The target was the coenzyme Q-binding protein COQ10 START domain-containing protein from a Candidatus Melainabacteria bacterium.

Target sequence: MQRGILTSLAVGAIISASISAPQSAFAKCEKFPGVTDHITVQAEPRIVYECIRELRYKPGSNVKELRATDHEATLEEHFTDLPIVKTAKCTYVEKYTCDKEVAYKMVSSDKFKAFEGKWELNQLPGEKATDVSLQSFVLLDLPVPFLRQLTNTQTIKGVKERLAEVKKLAEAKATASAGTTK

Starting nanobody (VHH), numbered sequentially along its chain: QVQLQESGGGLVMTGGSLRLSCAVSGRNINGLYIAWFRQAPGKEREFVSGMSWLSGSTYSADSVKDRFTISRDKTKNTVYLQMNSLKPEDTAVYYCAAVYAAMLYNLYDPSEYDYWGQGTQVTVSS

Folding the sequences together gives this model.
């Protein structure tokens, strides 16, 4: 099954775009072809931002840094235990805006036709809480009937899982930073 | 999977300096939080100083923050603890410890650290 595609933080879920044509047939307005979801995290953006980046390197991940600067990195990731395809290699660029955004986009892959996404962080006014958004778009290059419907289900589930994972880690670290951990 | 090797311990006079090194090897080093703990005779291990490998952010216990500095060299995969103005109270076995930062909730708690070096003795004489 395709559940293993969603076991890595760096892998966006496989998705199919929901396309809404504009009311004028002559305007070419494109919506993001993937899935977007968000969650409220009881931690300031800096803590959330650091957690998002650290989770890329959790146990089980196989990520190699090919190049890096303060603002971007070129990464090669080897995904294992994926359903159907078993493994995939993906080279992608990840761009950083401190405490605000982590965006990534595929350069090349042996199994993916598209792999991209974006984390966006917006602090709630007057609070130590952050609205954390993740959008994700992944396409496999496979001639399989109903692949988009199946991948859309796994994509939604994977996005929700990654958002929950970030929430759990960031809220725990925010409590520890306050020095009031039980 | 992750291995840590300390070096640089020894005997030093009060007021002197030492630099400890922790060579790090293994998978996903970028994801590690690496810390120094110390254990004096008859005492429990205590947090000294630590840093995130990925961000370079550092944190030091109040008792040492004015005298000890943690740093890293990415080309040598090594973390350093520069210890200045040493006191007899700093006499201890110093351990390098690591854990993936995604698994670390309380940086002062040695039970949260999965990987440990063998330790290096630091002795500060009067």
């Amino acid at each position: 099954m395709q559940r293993g595609i969603l076991t890595s933080l760096a892998v966006g879920a496989i998705i199919s775009a929901s396309i809404s044509a504009p009311q004028s047939a002559f305007a070419k307005c494109e919506k993001f072809p993937g899935v977007t979801d968000h969650i409220t995290v009881q931690a300031e953006p800096r803590i959330v931002y650091e957690c998002i980046r650290e989770l890329r390197y959790k146990p089980g991940s196989n990520v190699k840094e090919l190049r890096a600067t303060d603002h971007e990195a070129t990464l090669e990731e080897h995904f294992t235990d994926l359903p159907i395809v078993k493994t995939a290699k993906c080279t992608y660029v990840e761009k950083y805006t401190c405490d605000k955004e982590v965006a990534y986009k595929m350069v090349s892959s042996d199994k993916f036709k598209a792999f991209e996404g974006k984390w966006e962080l917006n602090q709630l006014p007057g609070e130590k809480a952050t609205d954390v958004s993740l959008q994700s778009f992944v396409l496999l290059d496979l001639p399989v009937p109903f692949l988009r419907q199946l991948t859309n289900t796994q994509t939604i589930k994977g996005v929700k899982e990654r958002l929950a994972e970030v929430k759990k880690l960031a809220e725990a670290k925010a409590t520890a930073s306050a020095g009031t951990t039980k | 999977q992750v291995q840590l090797q300390e070096s640089g311990g020894g005997l030093v006079m009060t007021g002197g300096s030492l630099r400890l090194s922790c060579a790090v090897s293994g998978r996903n080093i970028n994801g590690l939080y690496i810390a120094w703990f110390r254990q004096a005779p008859g005492k429990e291990r205590e947090f000294v100083s630590g840093m995130s490998w990925l961000s370079g952010s550092t944190y030091s216990a109040d008792s040492v923050k004015d005298r000890f500095t943690i740093s890293r060299d990415k080309t040598k995969n090594t973390v350093y603890l520069q210890m200045n103005s040493l006191k007899p109270e700093d006499t201890a076995v110093y351990y390098c410890a690591a854990v993936y930062a995604a698994m670390l909730y309380n940086l002062y708690d040695p039970s949260e650290y999965d990987y440990w070096g063998q330790g290096t003795q630091v002795t500060v004489s009067s």

All structures and outcomes described here came from a computational model, and they remain plausible predictions that no experiment has checked.

## Variant 1: N106D

The change N106D, in the binder's CDR3, made no appreciable difference to predicted binding. Neither asparagine nor aspartate kept a steady contact with the target, so the added negative charge apparently had little to attract or repel. The starting design was retained.

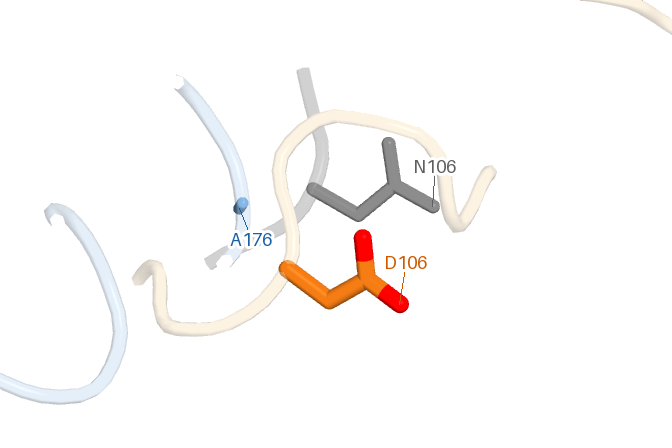
N106D is shown with target Ala176, the old side chain in gray, the new one in orange and the target in blue. Throughout, dashed lines are the polar contacts of just the one model drawn; some don't hold up in repeat predictions, and the text doesn't count them.

## Variant 2: A101V and N106D

Combining A101V with N106D, both in CDR3, left the design about as likely to bind, by the model. Binder Ala101 had rested against target Glu54 and hydrogen-bonded through its backbone to target Lys173. The larger valine touched target Glu54, Leu169 and Lys173 but lacked that bond. New contacts elsewhere, including a hydrogen bond from binder Arg27 to target Asn62, brought no net benefit, and neither change was kept.

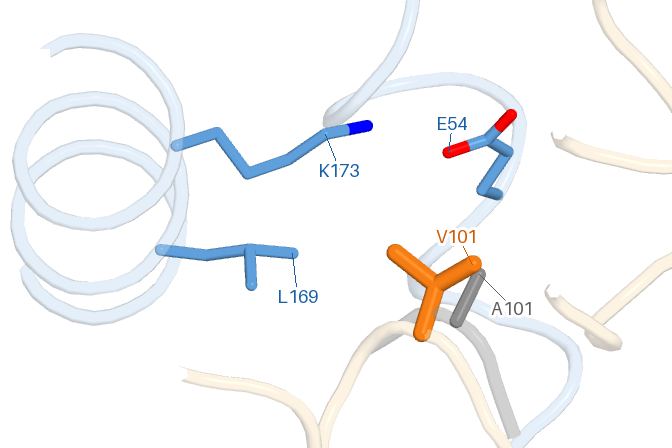
A101V is shown with target Glu54, Leu169 and Lys173.

## Variant 3: R27Y and G31S

The CDR1 changes R27Y and G31S were predicted to impair binding severely. Binder Arg27 had only grazed target Ser61 and Asn62, and binder Gly31 had lightly touched target Tyr57. The variant could not be placed reliably on the target, and such slight contacts did not explain why. The loop may have needed arginine's charge or glycine's backbone freedom. The pair was discarded.

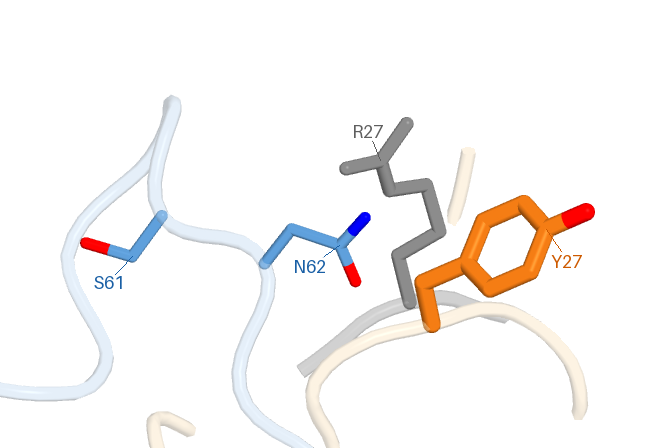
R27Y is shown with target Ser61 and Asn62, the variant laid onto the earlier design's pose.

## Variant 4: L54Y and A101Q

With L54Y in CDR2 and A101Q in CDR3, the variant was far inferior by the score. Binder Leu54 had lain against target Arg53, Glu54 and Tyr57, and binder Ala101 against the same glutamate. Enlarging both side chains may have crowded this patch, although the model gave no dependable arrangement in which to check. The starting design remained the best so far.

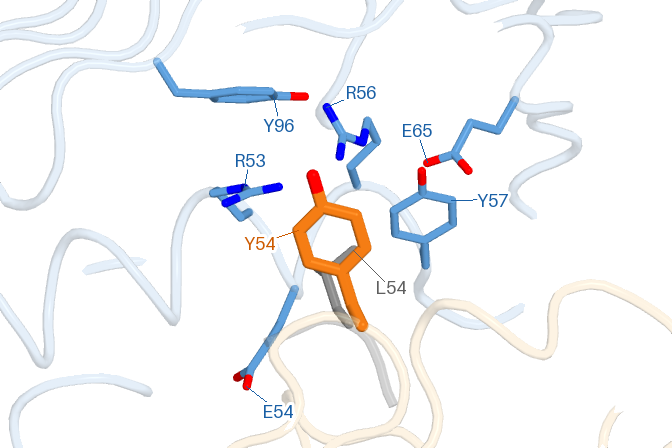
L54Y is laid onto the earlier design's pose, with target residues including Arg53, Glu54 and Tyr57.

## Variant 5: M103N and Y105A

The CDR3 changes M103N and Y105A made the design more likely to bind, by the model. Binder Met103 had packed against target Pro59, which asparagine only brushed. Binder Tyr105 had covered target Leu169 and Ala172, whereas alanine reached only Ala172. Elsewhere, binder Arg27 gained a hydrogen bond to target Asn62.

The local loss of contact did not itself explain the gain. Smaller side chains may have let the loop settle more comfortably, but neither change could be credited alone. Both were carried forward in the new best design so far.

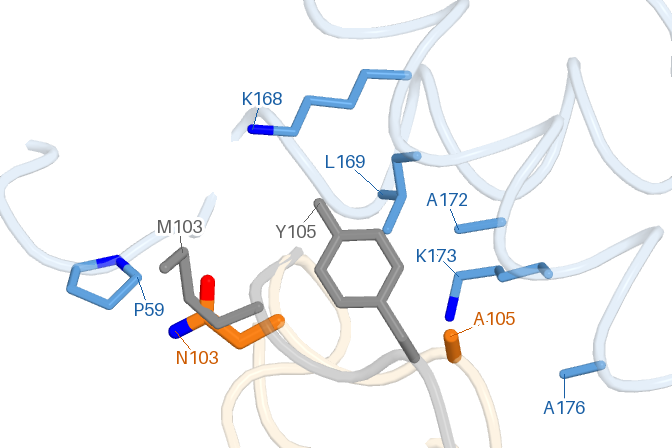
Y105A and M103N are shown with target residues including Pro59, Leu169 and Ala172.

## Variant 6: Y108F

Y108F, which removed a hydroxyl group in CDR3, was predicted neither to improve nor to impair binding. Binder Tyr108 had made glancing contact with target Thr181, while phenylalanine leaned on neighbouring Thr180. The bond from binder Arg27 to target Asn62 disappeared. Either ring seemed acceptable beside the target's tail, and tyrosine stayed.

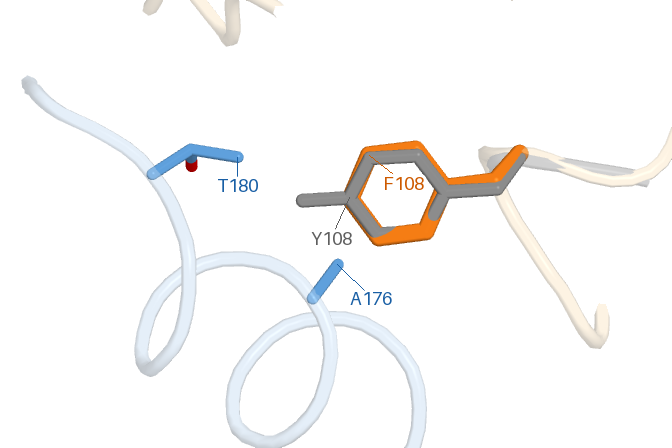
Y108F is shown with target Ala176 and Thr180, the old binder laid onto the new pose.

## Variant 7: L107F

The CDR3 change L107F proved superior by the score. Neither leucine nor phenylalanine held a lasting contact with the target, so the effect was probably indirect, perhaps through the shape of the loop. Binder Asn106 came to rest on target Ala176, while binder Arg27 lost its bond to target Asn62. L107F joined M103N and Y105A in the best design so far.

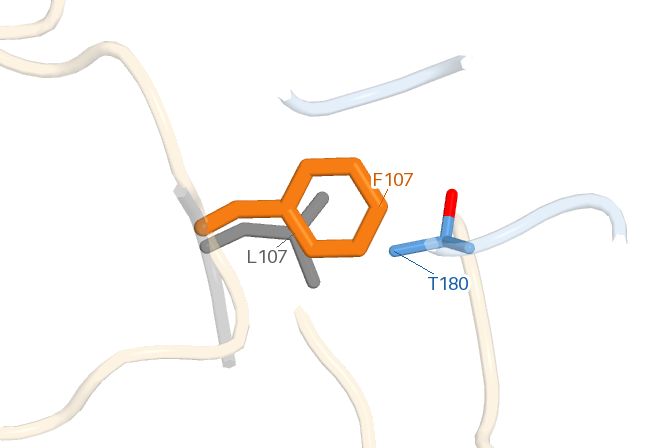
L107F is shown with target Thr180.

## Variant 8: Y33I and F107L

Y33I in CDR1, together with the reversion F107L, was predicted to improve binding. Binder Tyr33 had lacked any steady contact, whereas isoleucine lightly touched target Glu54 and Lys173. The restored Leu107 skimmed target Ala172, Lys173 and Ala176.

The binder also shifted. Its Ser52 gained a hydrogen bond to target Glu54, its Arg27 bonded to the backbone of target Ser61, and its Asn28 settled against target Tyr57. In exchange, it gave up bonds from Asn30 to target Glu65 and from the Ala101 backbone to target Lys173, along with the contact of Leu54 with target Tyr57.

This became the best design so far. It differed from variant 5 only by Y33I, which therefore accounted for the advance over that design, probably because removing the ring let the binder seat differently.

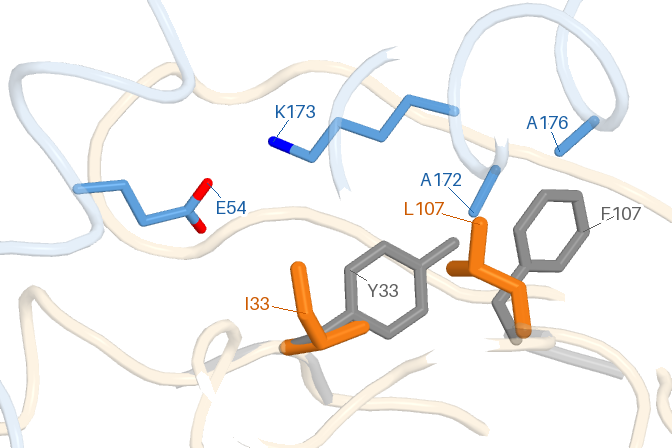
F107L and Y33I are shown with target Glu54, Ala172, Lys173 and Ala176, the old binder laid onto the new pose.

## Variant 9: N30A and A102D

By the model, N30A in CDR1 and A102D in CDR3 made binding much less likely. Binder Asn30 had lain against target Tyr57, and binder Ala102 against target Lys58. No trustworthy placement emerged for the variant. Aspartate might seem a natural partner for lysine, but a carboxylate is costly to strip of water in a close-fitting site. That cost, or reduced contact with target Tyr57, could have been responsible. Both changes were dropped.

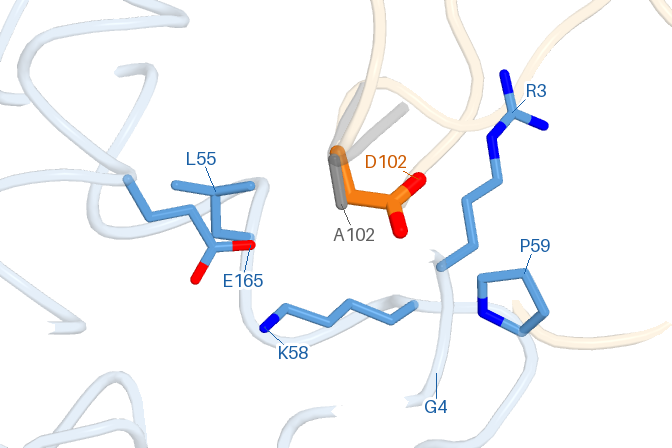
A102D is shown with target residues including Leu55, Lys58, Pro59 and Glu165.

## Variant 10: N28T and S57H

N28T in CDR1 and S57H in CDR2 gave a greatly inferior design by the score. Binder Asn28 had hydrogen-bonded to the backbone of target Lys58 and Ser61. Threonine kept only the contact with target Tyr57, and binder Arg27 also lost its bond to that loop. At binder position 57, histidine traded serine's hydrogen bond to target Glu50 for bonding and packing with target Arg46.

Asparagine's amide can both donate and accept hydrogen bonds at a reach that threonine cannot match. Its loss was a plausible cause, though inseparable from S57H. Neither change was kept.

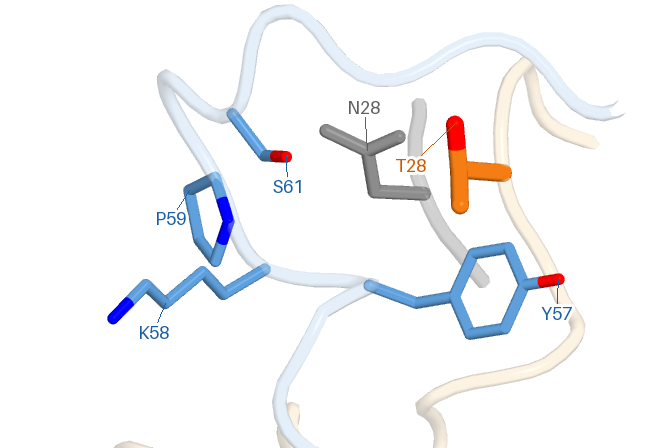
N28T is shown with target Tyr57, Lys58, Pro59 and Ser61.

## Variant 11: G31Y and L54Y

G31Y in CDR1 and L54Y in CDR2 were predicted to impair binding sharply. Where glycine had scarcely reached them, binder Tyr31 pressed against target Glu54 and Tyr57, and it hydrogen-bonded to target Arg56. Binder Tyr54 retained leucine's contacts with target Arg53 and Glu54 and added a hydrogen bond to that arginine.

However, the binder moved, and its Arg27 and Asn28 lost their bonds to the target backbone. The rings apparently gained local contacts at the expense of more valuable ones. Variant 8 remained the best design so far.

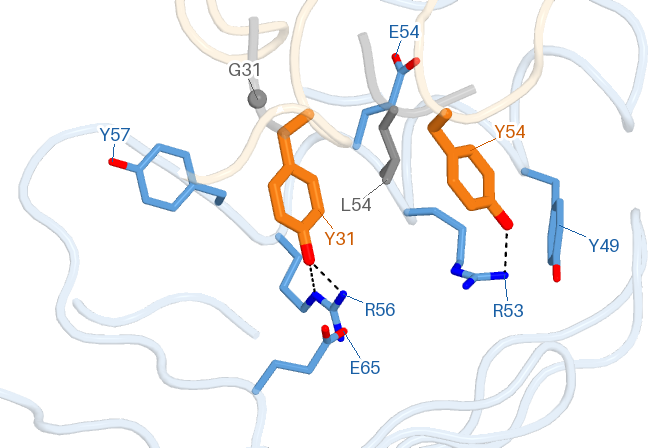
G31Y and L54Y are shown with target residues including Arg53, Glu54, Arg56 and Tyr57.

## Variant 12: S52T

The CDR2 change S52T left the design less likely to bind, by the model. Binder Ser52 had bridged target Glu54 and Lys173 with hydrogen bonds. Threonine bonded to and touched the glutamate but lost the lysine. Its extra methyl group probably restricted how the hydroxyl could point, and serine was retained.

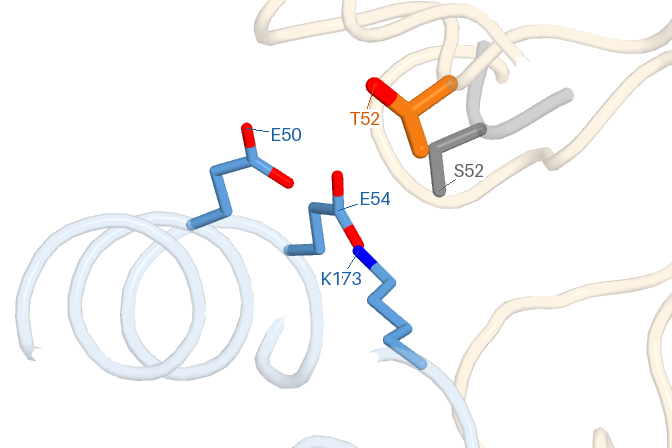
S52T is shown with target Glu50, Glu54 and Lys173.

## Variant 13: N28S and S52G

The variant carrying N28S in CDR1 and S52G in CDR2 was far inferior by the score, and its position on the target was uncertain. Glycine removed the hydroxyl that had linked target Glu54 and Lys173. Serine was probably too short to reproduce the bonds from binder Asn28 to the backbone of target Lys58 and Ser61. The share due to each change was unknown, and both were set aside.

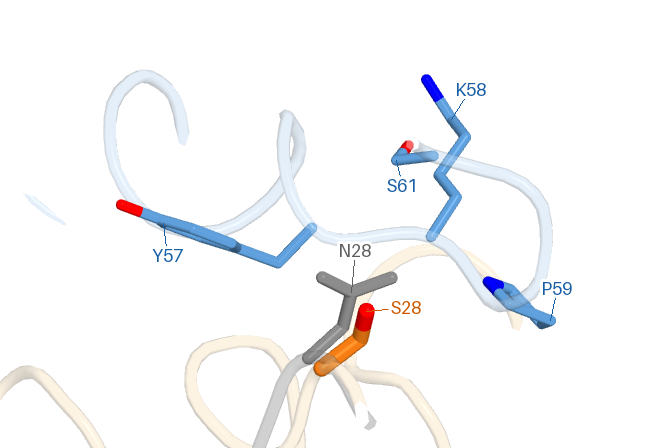
N28S is laid onto the earlier design's pose, with target Tyr57, Lys58, Pro59 and Ser61.

## Variant 14: L54V and Y59D

The CDR2 changes L54V and Y59D left predicted binding about the same. In a shifted pose, binder Val54 kept leucine's contacts with target Arg53 and Glu54, reached target Tyr57, and bonded through its backbone to the arginine. Binder Asp59 exchanged tyrosine's packing against target Lys173 and Ala176 for a salt bridge with target Lys182.

Other gains included a salt bridge from binder Lys74 to target Glu65 and a backbone bond from binder Ala101 to target Lys173. Meanwhile, binder Ser52 released that lysine, and binder Ser55 and Ser57 lost contacts with target Glu50. Gains and losses seemed to cancel, and the changes were not adopted.

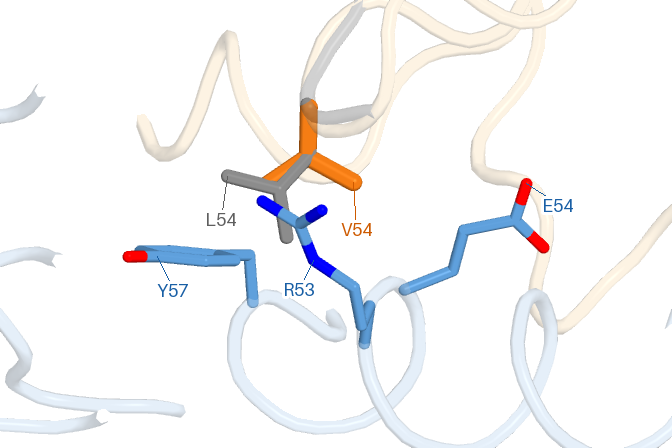
L54V is shown with target Arg53, Glu54 and Tyr57, the old binder laid onto the new pose.

## Variant 15: S52R and A102F

S52R in CDR2 and A102F in CDR3 made the design far less likely to bind, by the model. Binder Arg52 formed salt bridges with target Glu50 and Glu54 but brought positive charge close to target Lys173, formerly a partner of serine. Binder Phe102 extended alanine's contact with target Lys58 to Pro59 and Leu169.

The pose shifted, separating binder Arg27 from target Ser61, binder Tyr59 from target Ala176, and binder Tyr100 from target Lys58. The added bulk may have displaced these contacts, and the pair was rejected.

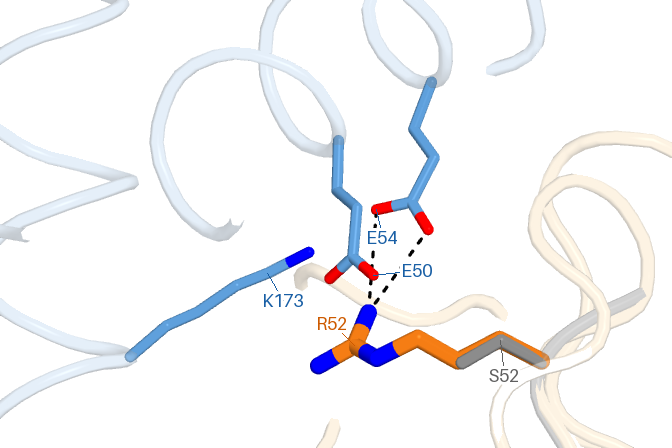
S52R is shown with target Glu50, Glu54 and Lys173, the old binder laid onto the new pose.

## Variant 16: S52R

S52R alone was predicted to impair binding and was not kept. Arginine again paired with target Glu50 and Glu54 while approaching target Lys173. Despite some gains elsewhere, binder Ser55 and Ser57 lost contacts with target Glu50. A small neutral hydroxyl appeared to suit this patch of mixed charge better than a long cation. The penalty was milder than in variant 15, suggesting that A102F had added harm, at least alongside arginine.

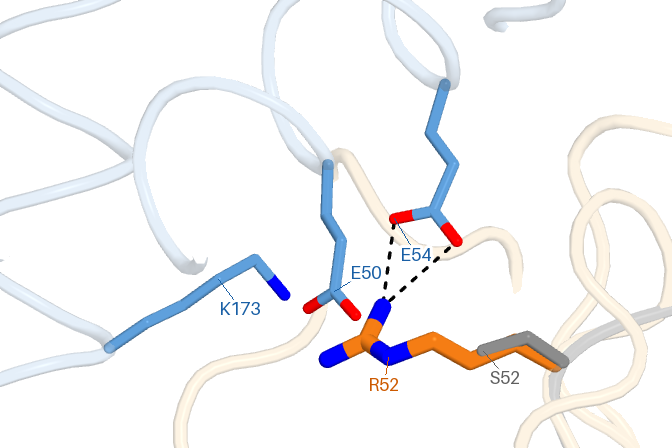
S52R is shown with target Glu50, Glu54 and Lys173.

## The final design

The best design overall was variant 8, which carried Y33I, M103N and Y105A. By the model, it was far more likely to bind than the starting design, and its interface was predicted with confidence.

Final sequence: QVQLQESGGGLVMTGGSLRLSCAVSGRNINGLIIAWFRQAPGKEREFVSGMSWLSGSTYSADSVKDRFTISRDKTKNTVYLQMNSLKPEDTAVYYCAAVYAANLANLYDPSEYDYWGQGTQVTVSS

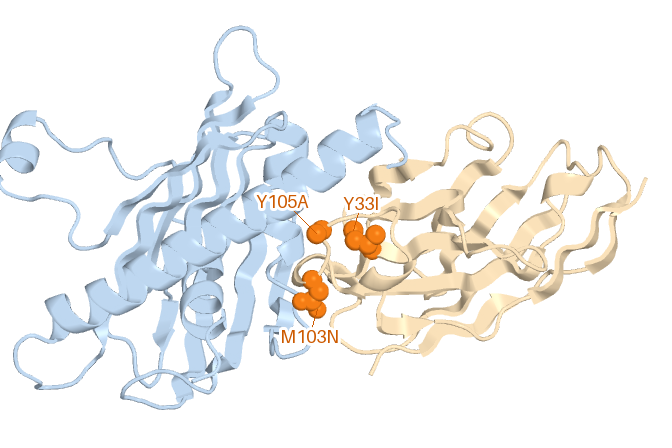
The whole final complex is shown with the target in pale blue, the binder in pale orange and the side chains that differ from the start as orange spheres.

## What the predictions favored

In CDR1, the predictions favored a hold on the target loop from Tyr57 to Ser61. Binder Arg27 and the amide-bearing Asn28 bonded to its backbone, while binder Asn28 and Asn30 lay against its tyrosine.

In CDR2, they favored small hydroxyl side chains facing the charged helices, with binder Ser52 between target Glu54 and Lys173, and binder Ser55 and Ser57 at target Glu50. An aliphatic residue at binder position 54 covered target Arg53 and Glu54. Binder Tyr59 lay against target Lys173 and Ala176, although aspartate was tolerated there alongside L54V.

In CDR3, binder Tyr100 and Ala102 met the target around Lys58, binder Ala101 and Leu104 supplied nonpolar contact with target Leu169, and binder Tyr108 engaged target Ala176 and the tail beyond it. The retained changes all reduced bulk, with isoleucine at binder position 33 and the combination of asparagine at 103 and alanine at 105.

The predictions disfavored threonine or arginine at binder position 52. On the less certain evidence of paired changes, they also argued against replacing binder Asn28 or Gly31, placing tyrosine at binder position 54, or adding charge or bulk at binder position 102. Larger side chains often made new contacts, but the model favored preserving the bonds to the target's loop backbone over adding them.